# Reading a Designed Interface on the Ribonuclease P Protein Component

The binder covers a surface of the target that mixes grease with charge. The target's F14 and F18 stand on one helix beside D11 and K15. I47, G48 and L49 run from a strand into a loop, A55 and R58 lie on a second helix, and R7, L8 and S9 form a stretch near the start of the chain. K53 and K87 add positive charge at the edges.

The target is the protein component of ribonuclease P from Candidatus Magasanikbacteria; ribonuclease P trims precursor transfer RNAs. The binder is a small protein of three helices. A loop, residues 55 to 62, leads into helix 3, and a short tail ends the chain.

Structures and outcomes alike are computed, not measured: every effect below rests on how a structure prediction model scores the interface.

Target sequence: MLLSINRLSEDRDFKRIFKFGQSFYSRNLQLKLAKKAVGQSKFGFVIGLVVSKKATIRNRLKRQVREAVRILYKNGLVKPNFDVVIKIKSSLIGADYKDIKAEVEYLLKKAGILM

Starting binder sequence: SEEERERRAERRAEEILEAVDEIRRAAPEERLAKVLELVAIMERQAAERRAYGESSMQIMFDPFEIVEVLREIVPDLPEEIARRILAAAFQ

Computed backbone of the complex, before any changes:
Amino acid sequence: MLLSINRLSEDRDFKRIFKFGQSFYSRNLQLKLAKKAVGQSKFGFVIGLVVSKKATIRNRLKRQVREAVRILYKNGLVKPNFDVVIKIKSSLIGADYKDIKAEVEYLLKKAGILM
Amino acid sequence: SEEERERRAERRAEEILEAVDEIRRAAPEERLAKVLELVAIMERQAAERRAYGESSMQIMFDPFEIVEVLREIVPDLPEEIARRILAAAFQ
């Protein structure tokens, strides 16, 4: 579970990232990030409107992306001092966790925040 | 409890998806009225989040994407409607 200190919790932070965040893309994900002066990195997760009408699929995908980030951050592999929102842009029906984790790693590296 | 928070967030997500589908299915002359129903749903959901002490991190969807989808369906979408959607999402 991603620790609460590493979860975005304030509306102004989400709005700032959506409005001013620098964007990075992979096949199925979008990442927006904003640098901050101090503090641990914080993460938020959203899903595109067209990904799935099934709640179980949306919740599973969101959990798998969050878990990939949690493991990377816990292991010291993600730089501090960033607020990050990751958006799932397309259905990953049939993708297993290994594929989702690899895409998250690729996206973090592309954004320059993977250690 | 965390389980109750998750169930509320999922119910809210289902309401939004159903409302967007209703807008798509509506006759062109009825679409703006259906958009106003979606806005009312989102404003009620915002009030619910405030009552439970929940933040926008409980939102499932990108509200800017919601606005863009609505503009595709209703090309002359009033700017006030877009502002209300964003305000409901980001309290």

Each mutant is compared with the working design, the best found so far.

## F61L

F61 sits in the binder's loop before helix 3. What happens when leucine replaces this aromatic residue?

Result: the mutant scores below the working design, which stays unchanged. F61 packs against the target's I47, G48 and L49. With L61 the model settles on no reliable placement, so the new contacts cannot be read. Leucine is greasy but has no flat ring, which may be what this patch misses.

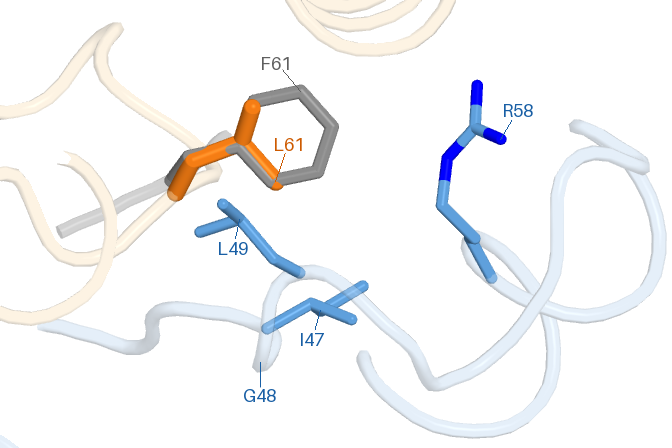
Close-up of F61L near the target's I47, G48, L49 and R58, with the old side chain gray, the new one orange and the target's residues blue. Dashes in these pictures mark polar contacts in a single prediction; the text follows the consensus of the predictions, so the two can differ.

## E10A

E10 is on helix 1. Does trimming its charged side chain to alanine matter?

Result: the score hardly moves, and the working design keeps E10. The glutamate packs on the target's A55, while A10 makes only slight contact with A55 and R58. Elsewhere the binder's L17 gains packing on K53 and M60 on R58, but S55 loses its side-chain H-bond to the backbone of S9. These gains and losses may roughly cancel.

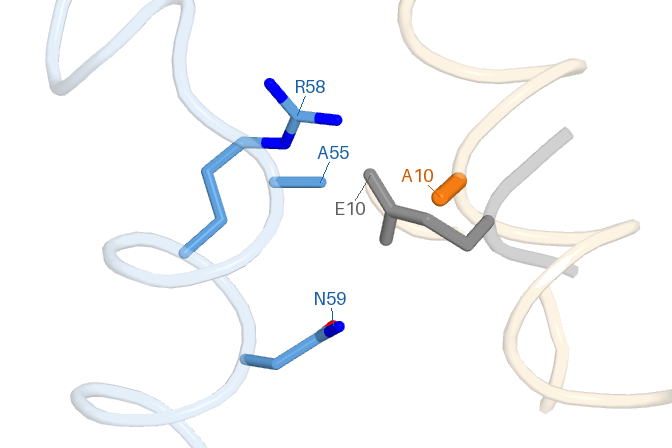
Close-up of E10A near the target's A55, R58 and N59.

## S56G/M57E

Two neighbors in the loop change together: serine to glycine, and greasy methionine to acidic glutamate. Is the pair tolerated?

Result: predicted affinity increases, and both substitutions carry forward. S56 gives up its side-chain H-bond to the target's D11, but the backbone H-bond to D11 remains and G56 adds a backbone-to-backbone one with S9. M57 had packed on R7, L8, S9 and F14; E57 meets them only lightly. I59 now packs on F14. A negative charge near R7 may help, though the pair cannot be separated.

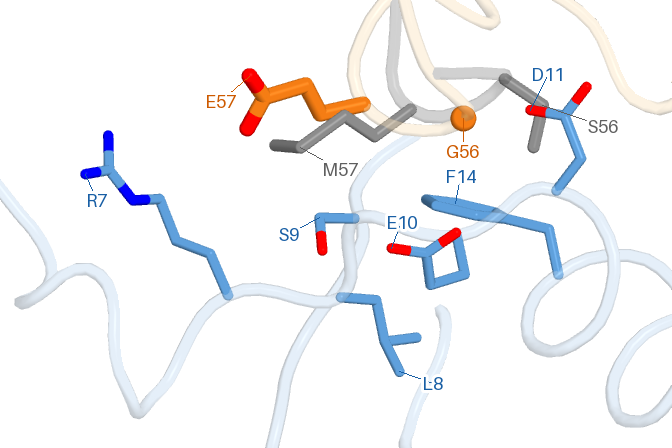
Close-up of M57E and S56G near the target's R7, L8, S9, E10, D11 and F14.

## E10R/I16A/E57D

Helix 1 takes a charge reversal at position 10 and a smaller side chain at 16, while the loop's E57 becomes the shorter aspartate. What does the trio do?

Result: it is a far poorer predicted binder, so the working design stands. E10 packs on the target's A55 and H-bonds to N59, whereas I16 and E57 touch the target only weakly. The mutant has no dependable predicted placement. An arginine facing the target's basic R58 could be unfavorable, but the trial does not isolate it.

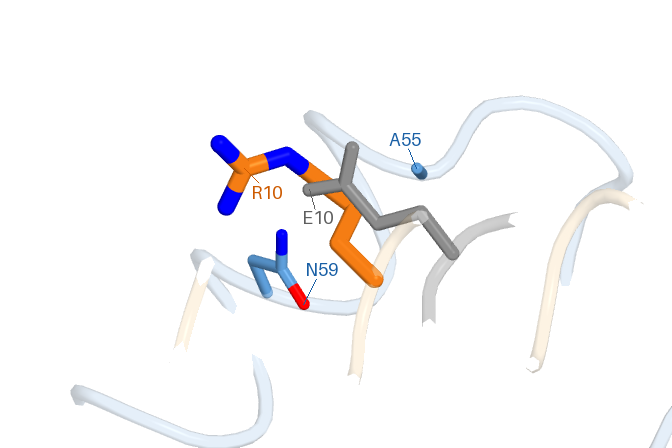
Close-up of E10R near the target's A55 and N59.

## I59M

I59 lies in the loop. How does a longer, more flexible greasy side chain fare there?

Result: the mutant is superior by the score, and M59 joins the working design. I59 packs on the target's F14; M59 packs on both F14 and F18, and its backbone H-bonds to K62. The extra reach of methionine probably helps it span the two phenylalanines.

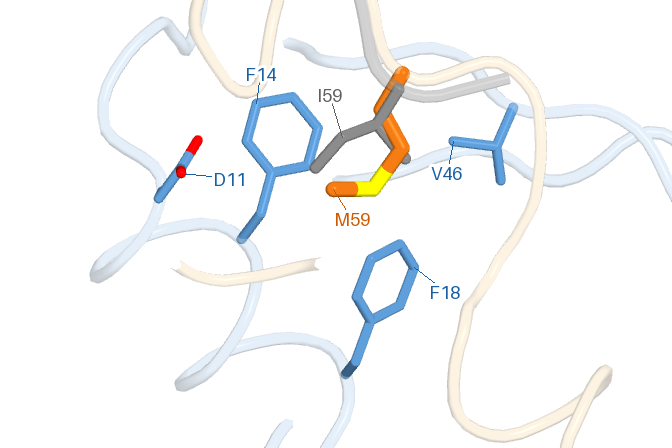
Close-up of I59M near the target's D11, F14, F18 and V46.

## D62E/F64Y/F90L

D62 ends the loop, F64 lies on helix 3 and F90 is in the tail. Can all three accept close relatives at once?

Result: the calculation strongly disfavors the trio, and none is kept. D62 packs on the target's F18 and forms a salt bridge with K87, F64 packs on F18 and K19, and F90 packs on F14, K15 and F18. The model finds no trustworthy arrangement for the replacements, so the contacts cannot show which one does the harm.

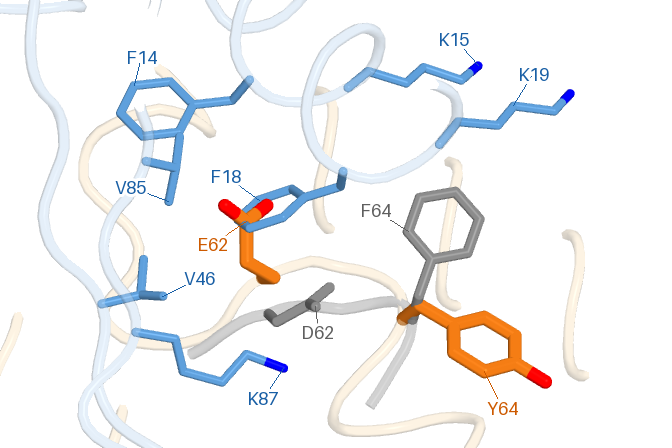
Close-up of D62E and F64Y, laid onto the earlier design's pose, near the target's F14, K15, F18, K19, V46, V85 and K87.

## G56S/E57M

Both loop positions return to their starting residues, now beside M59. Does the change of setting matter?

Result: the mutant scores far below the working design, which keeps G56 and E57. S56 recovers its side-chain H-bond to the target's D11 but loses the backbone pairing with S9. E57, which by now forms a salt bridge with R7, gives way to M57, packed on L8, F14 and G44. M59 also loses F18. Losing the charge pairing with R7 may contribute.

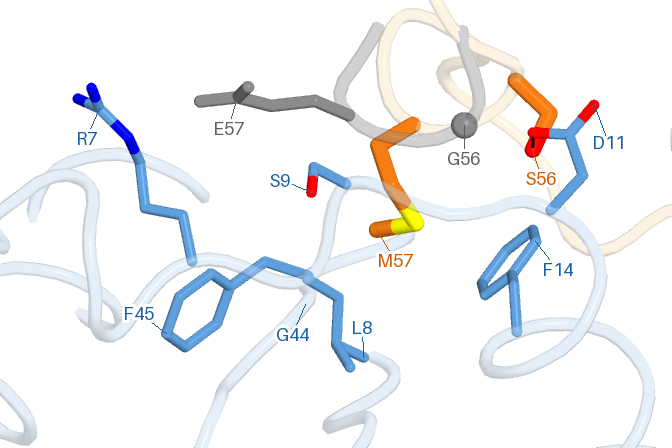
Close-up of E57M and G56S near the target's R7, L8, S9, D11, F14, G44 and F45.

## E57L/E65D

The loop's E57 becomes greasy, and E65 on helix 3 becomes a shorter acid. Which way does the score go?

Result: predicted affinity decreases sharply, and neither substitution is kept. L57 packs on the target's L8 and F14 but cannot form the salt bridge with R7. D65 keeps the salt bridge with K87 and the H-bond to the backbone of L49, yet loses its packing on G48 and L49. S55 and G56 also lose their H-bonds with S9, and F64 its packing on K19. Either substitution could be responsible.

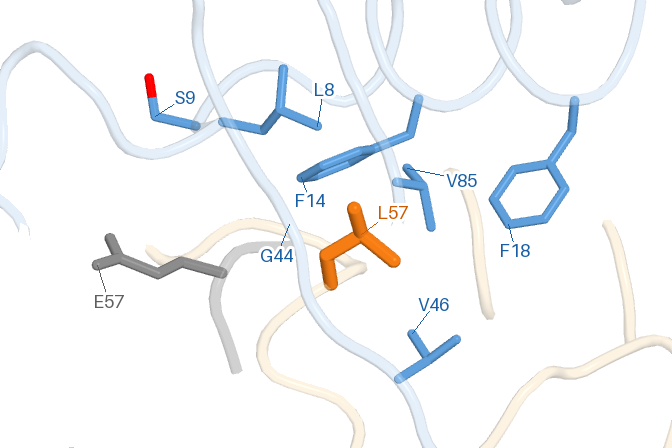
Close-up of E57L near the target's L8, S9, F14, F18, G44, V46 and V85.

## E14T

E14 is on helix 1. Does swapping its charge for a small polar side chain change the picture?

Result: there is no real difference by the score, and E14 stays. The glutamate only grazes the target's A55 and R58, and T14 only grazes R58. With so little contact at stake, a neutral outcome fits.

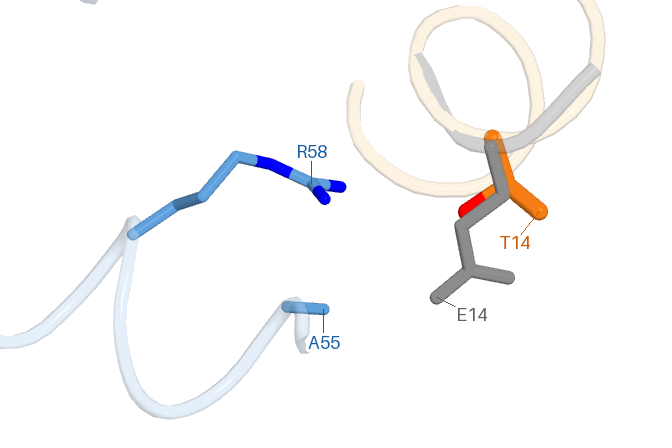
Close-up of E14T near the target's A55 and R58.

## F64Y

Here the helix 3 substitution is tried alone. What does one added hydroxyl do?

Result: the mutant scores level with the working design, which keeps F64. Y64 still packs on the target's F18 but loses K19. Both side chains are aromatic, which may be why the swap costs so little. It also makes F64Y alone an unlikely explanation for the earlier trio's large drop.

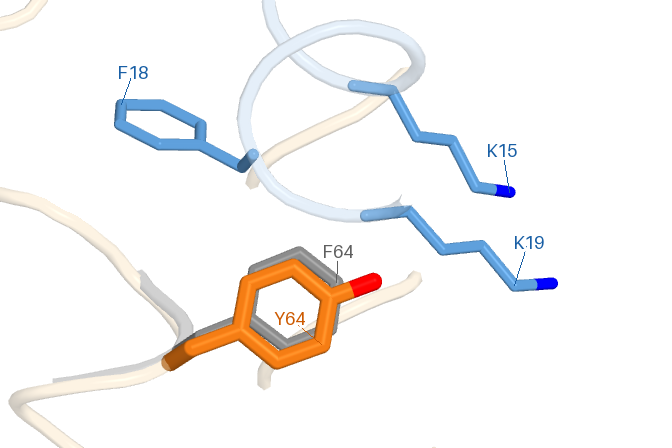
Close-up of F64Y near the target's K15, F18 and K19.

## E10G

On helix 1, glycine removes the side chain of E10 altogether. Is that like alanine?

Result: the mutant is a poorer predicted binder, and E10 stays. The glutamate's packing on the target's A55 and N59 and its H-bond to N59 disappear, while the backbone of G10 H-bonds to R58. E65 also loses its packing on G48. Glycine tends to loosen helices, a possible added cost.

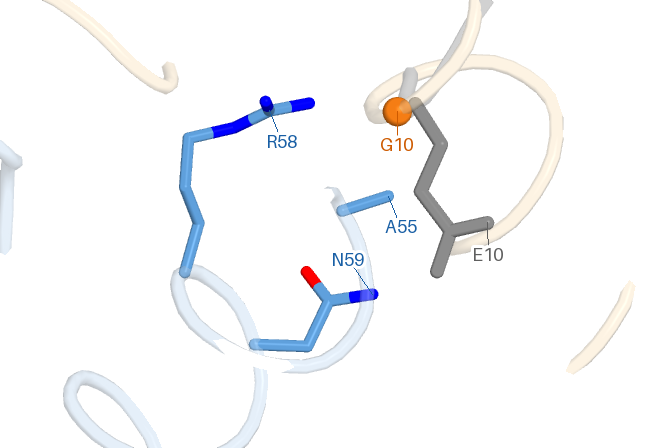
Close-up of E10G near the target's A55, R58 and N59.

## E14N/E57R/E65R

Three acids go at once, two of them to arginine. How does the target's surface receive them?

Result: the mutant is far inferior by the score and is dropped. E57 forms a salt bridge with the target's R7, and E65 forms one with K87 while packing on G48 and L49; E14 matters little by contact. The replacements have no reliable predicted placement. Arginines at 57 and 65 would put like charges near R7 and K87, a likely but unseparated cause.

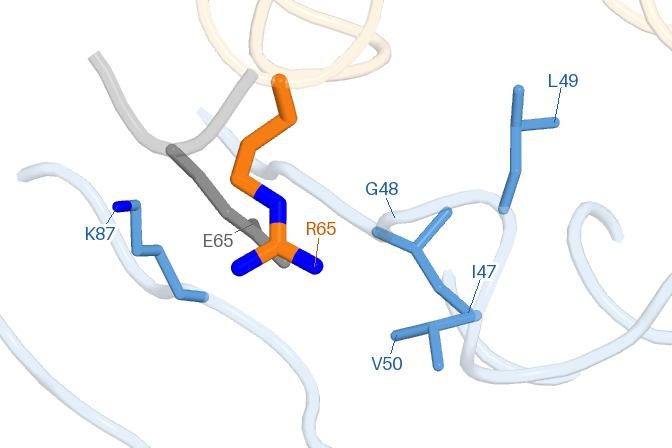
Close-up of E65R near the target's I47, G48, L49, V50 and K87.

## D21W/G56N/E57Y

An acid on helix 1 becomes tryptophan, while the loop takes asparagine and tyrosine. Can bulk and aromaticity make up for charge?

Result: the calculation disfavors the mutant, and the working design holds. W21 packs on the target's K53 instead of forming a salt bridge. N56 H-bonds to D11 and packs on F14, but the backbone H-bonds to S9 and D11 go. Y57 packs on R7 and R66 without the salt bridge to R7. New packing by L17, M59 and F61 does not offset this. Lost charge pairing is a plausible reason.

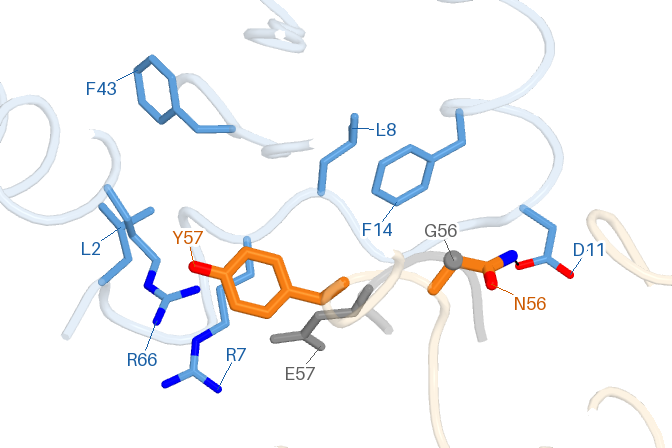
Close-up of E57Y and G56N near the target's L2, R7, L8, D11, F14, F43 and R66.

## S55Q/M59L/F61L

Three loop residues change, two of them to leucine. Does the loop hold its place?

Result: the mutant scores far below the working design, and none is kept. Q55 loses the side-chain H-bond to the backbone of the target's S9. L59 drops its packing on F14 and F18 and its backbone H-bond to K62, and L61 barely reaches I47. E2 gains a salt bridge with R7, but E57 loses its own. Leucine again seems a weak stand-in for phenylalanine at 61, though the effects are mixed here.

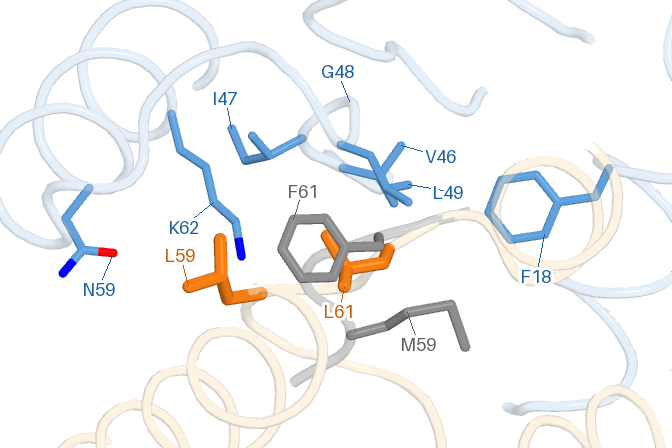
Close-up of M59L and F61L near the target's F18, V46, I47, G48, L49, N59 and K62.

## E10G/E14T/F64Y

Three substitutions already seen singly are now combined. Do their effects simply add?

Result: the trio is a better predicted binder, and all three carry forward. The backbone of G10 H-bonds to the target's R58, T14 now H-bonds to R58 as well, and Y64 packs on F18 and K19 as F64 did. Alone, one lowered the score and two left it level, so the gain belongs to the combination. The contacts do not fully explain it.

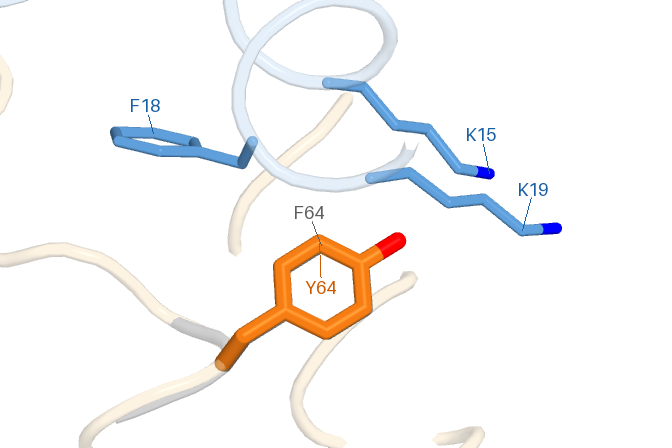
Close-up of F64Y near the target's K15, F18 and K19.

## R5A/Q45H/Q58Y

These residues, on helix 1, helix 2 and the loop, make no steady contact with the target. Can changing them matter?

Result: the mutant scores above the working design, and all three substitutions are kept. Y58 merely grazes the target's K62; A5 and H45 stay clear of the target. Elsewhere E2 gains a salt bridge with R7 and S55 packs on S9, while E57 loses its packing on S9. Removing R5's positive charge may favor E2's pairing, but no single substitution can be credited.

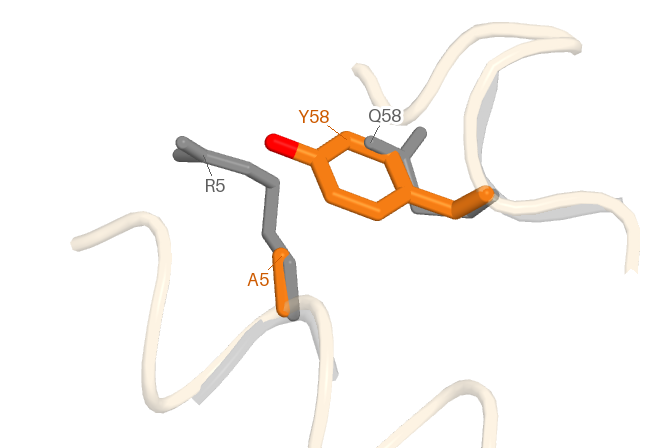
Close-up of Q58Y and R5A, with no target residue close enough to be drawn.

## Y58R/M60L/F90L

Two loop residues and one tail residue change. Are these modest replacements?

Result: predicted affinity falls steeply, and the working design is unchanged. R58 in the binder makes no steady contact. L60 keeps its backbone H-bond to the target's I47 but packs only on K62, losing I47 and R58. L90 loses F14. The binder's R49 also loses its salt bridge with D11, and M59 its H-bond to K62. Reduced greasy and aromatic packing may contribute, with no one substitution singled out.

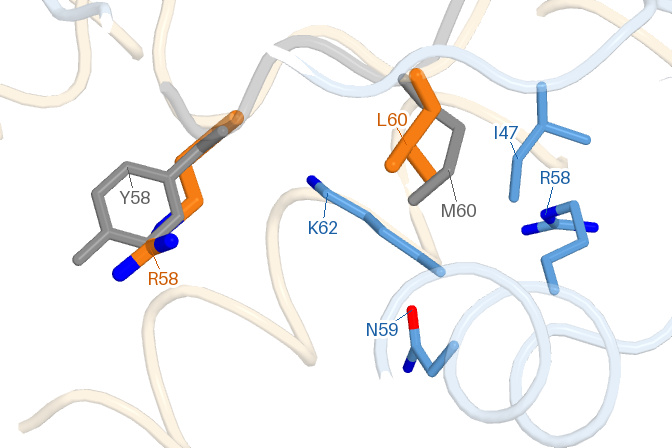
Close-up of M60L and Y58R near the target's I47, R58, N59 and K62.

## Q91F

Q91 is the last residue of the tail. Does an aromatic side chain gain anything there?

Result: the mutant is inferior by the score, and Q91 stays. The H-bond to the target's D11 comes from the backbone and survives the swap. M59 loses its packing on F14, but the contacts do not show clearly why.

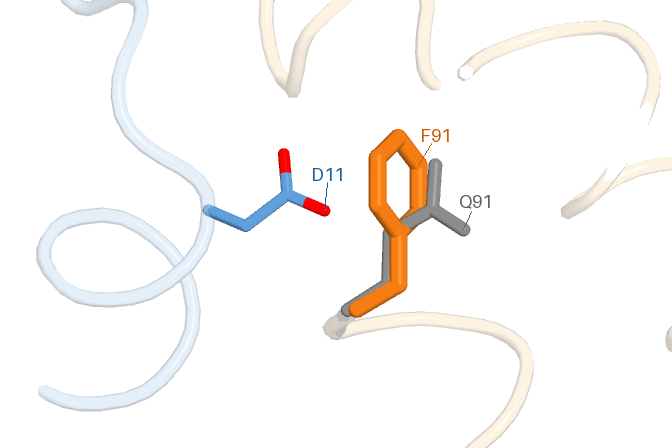
Close-up of Q91F near the target's D11.

## D62S

At the end of the loop, serine replaces an acid. How much does that charge matter?

Result: the score is essentially unchanged, and D62 remains. S62 still packs on the target's F18 but loses the salt bridge with K87; M59 loses F14 and Y64 loses K19. E65 still pairs with K87, which may cushion the loss.

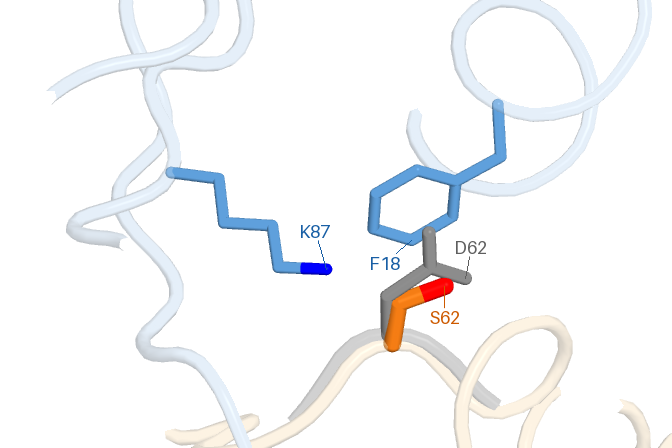
Close-up of D62S near the target's F18 and K87.

## The best design

The best design is the one that entered the D62S trial. It carries R5A, E10G, E14T, Q45H, S56G, M57E, Q58Y, I59M and F64Y, and scores far above the starting binder.

Final binder sequence: SEEEAERRAGRRATEILEAVDEIRRAAPEERLAKVLELVAIMERHAAERRAYGESGEYMMFDPYEIVEVLREIVPDLPEEIARRILAAAFQ

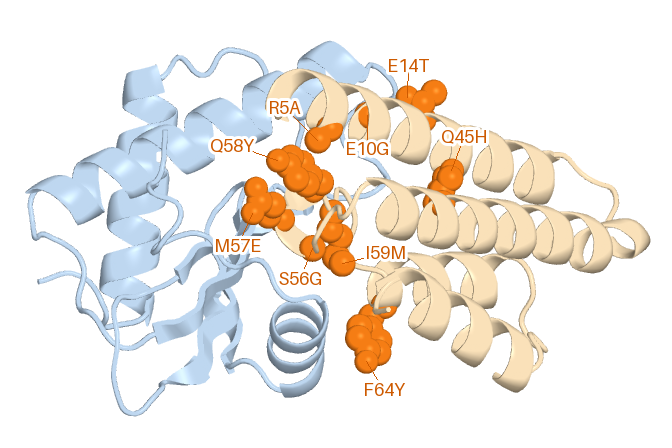
The whole final complex, with the target pale blue, the binder pale orange and the side chains that differ from the start shown as orange spheres.

## What this target wants from a binder

The predictions favor a loop that combines greasy reach with well-placed acid. At 59, methionine beats isoleucine on its own, spanning the target's F14 and F18. At 61, phenylalanine suits I47, G48 and L49, and leucine alone is worse. M60 and F90 also supply packing; leucine at either appears only in mutants that fall far, always with other changes.

Acids suit the basic spots. E57 pairs with R7, and every set that replaces it scores lower, though it is never tested alone. E65 combines packing on G48 and L49 with a salt bridge to K87, and both sets that alter it drop sharply. D62 looks more replaceable, since serine alone is neutral. G56 does well beside E57, but their effects remain joined.

Helix 1 depends on context: glycine at 10 hurts alone yet belongs to a successful trio. At 64, either aromatic residue works.

The predictions advise against arginine facing R7 or K87, against trading E57's charge for grease, and against assuming that leucine can replace a phenylalanine. Whether any of these designs binds remains unknown.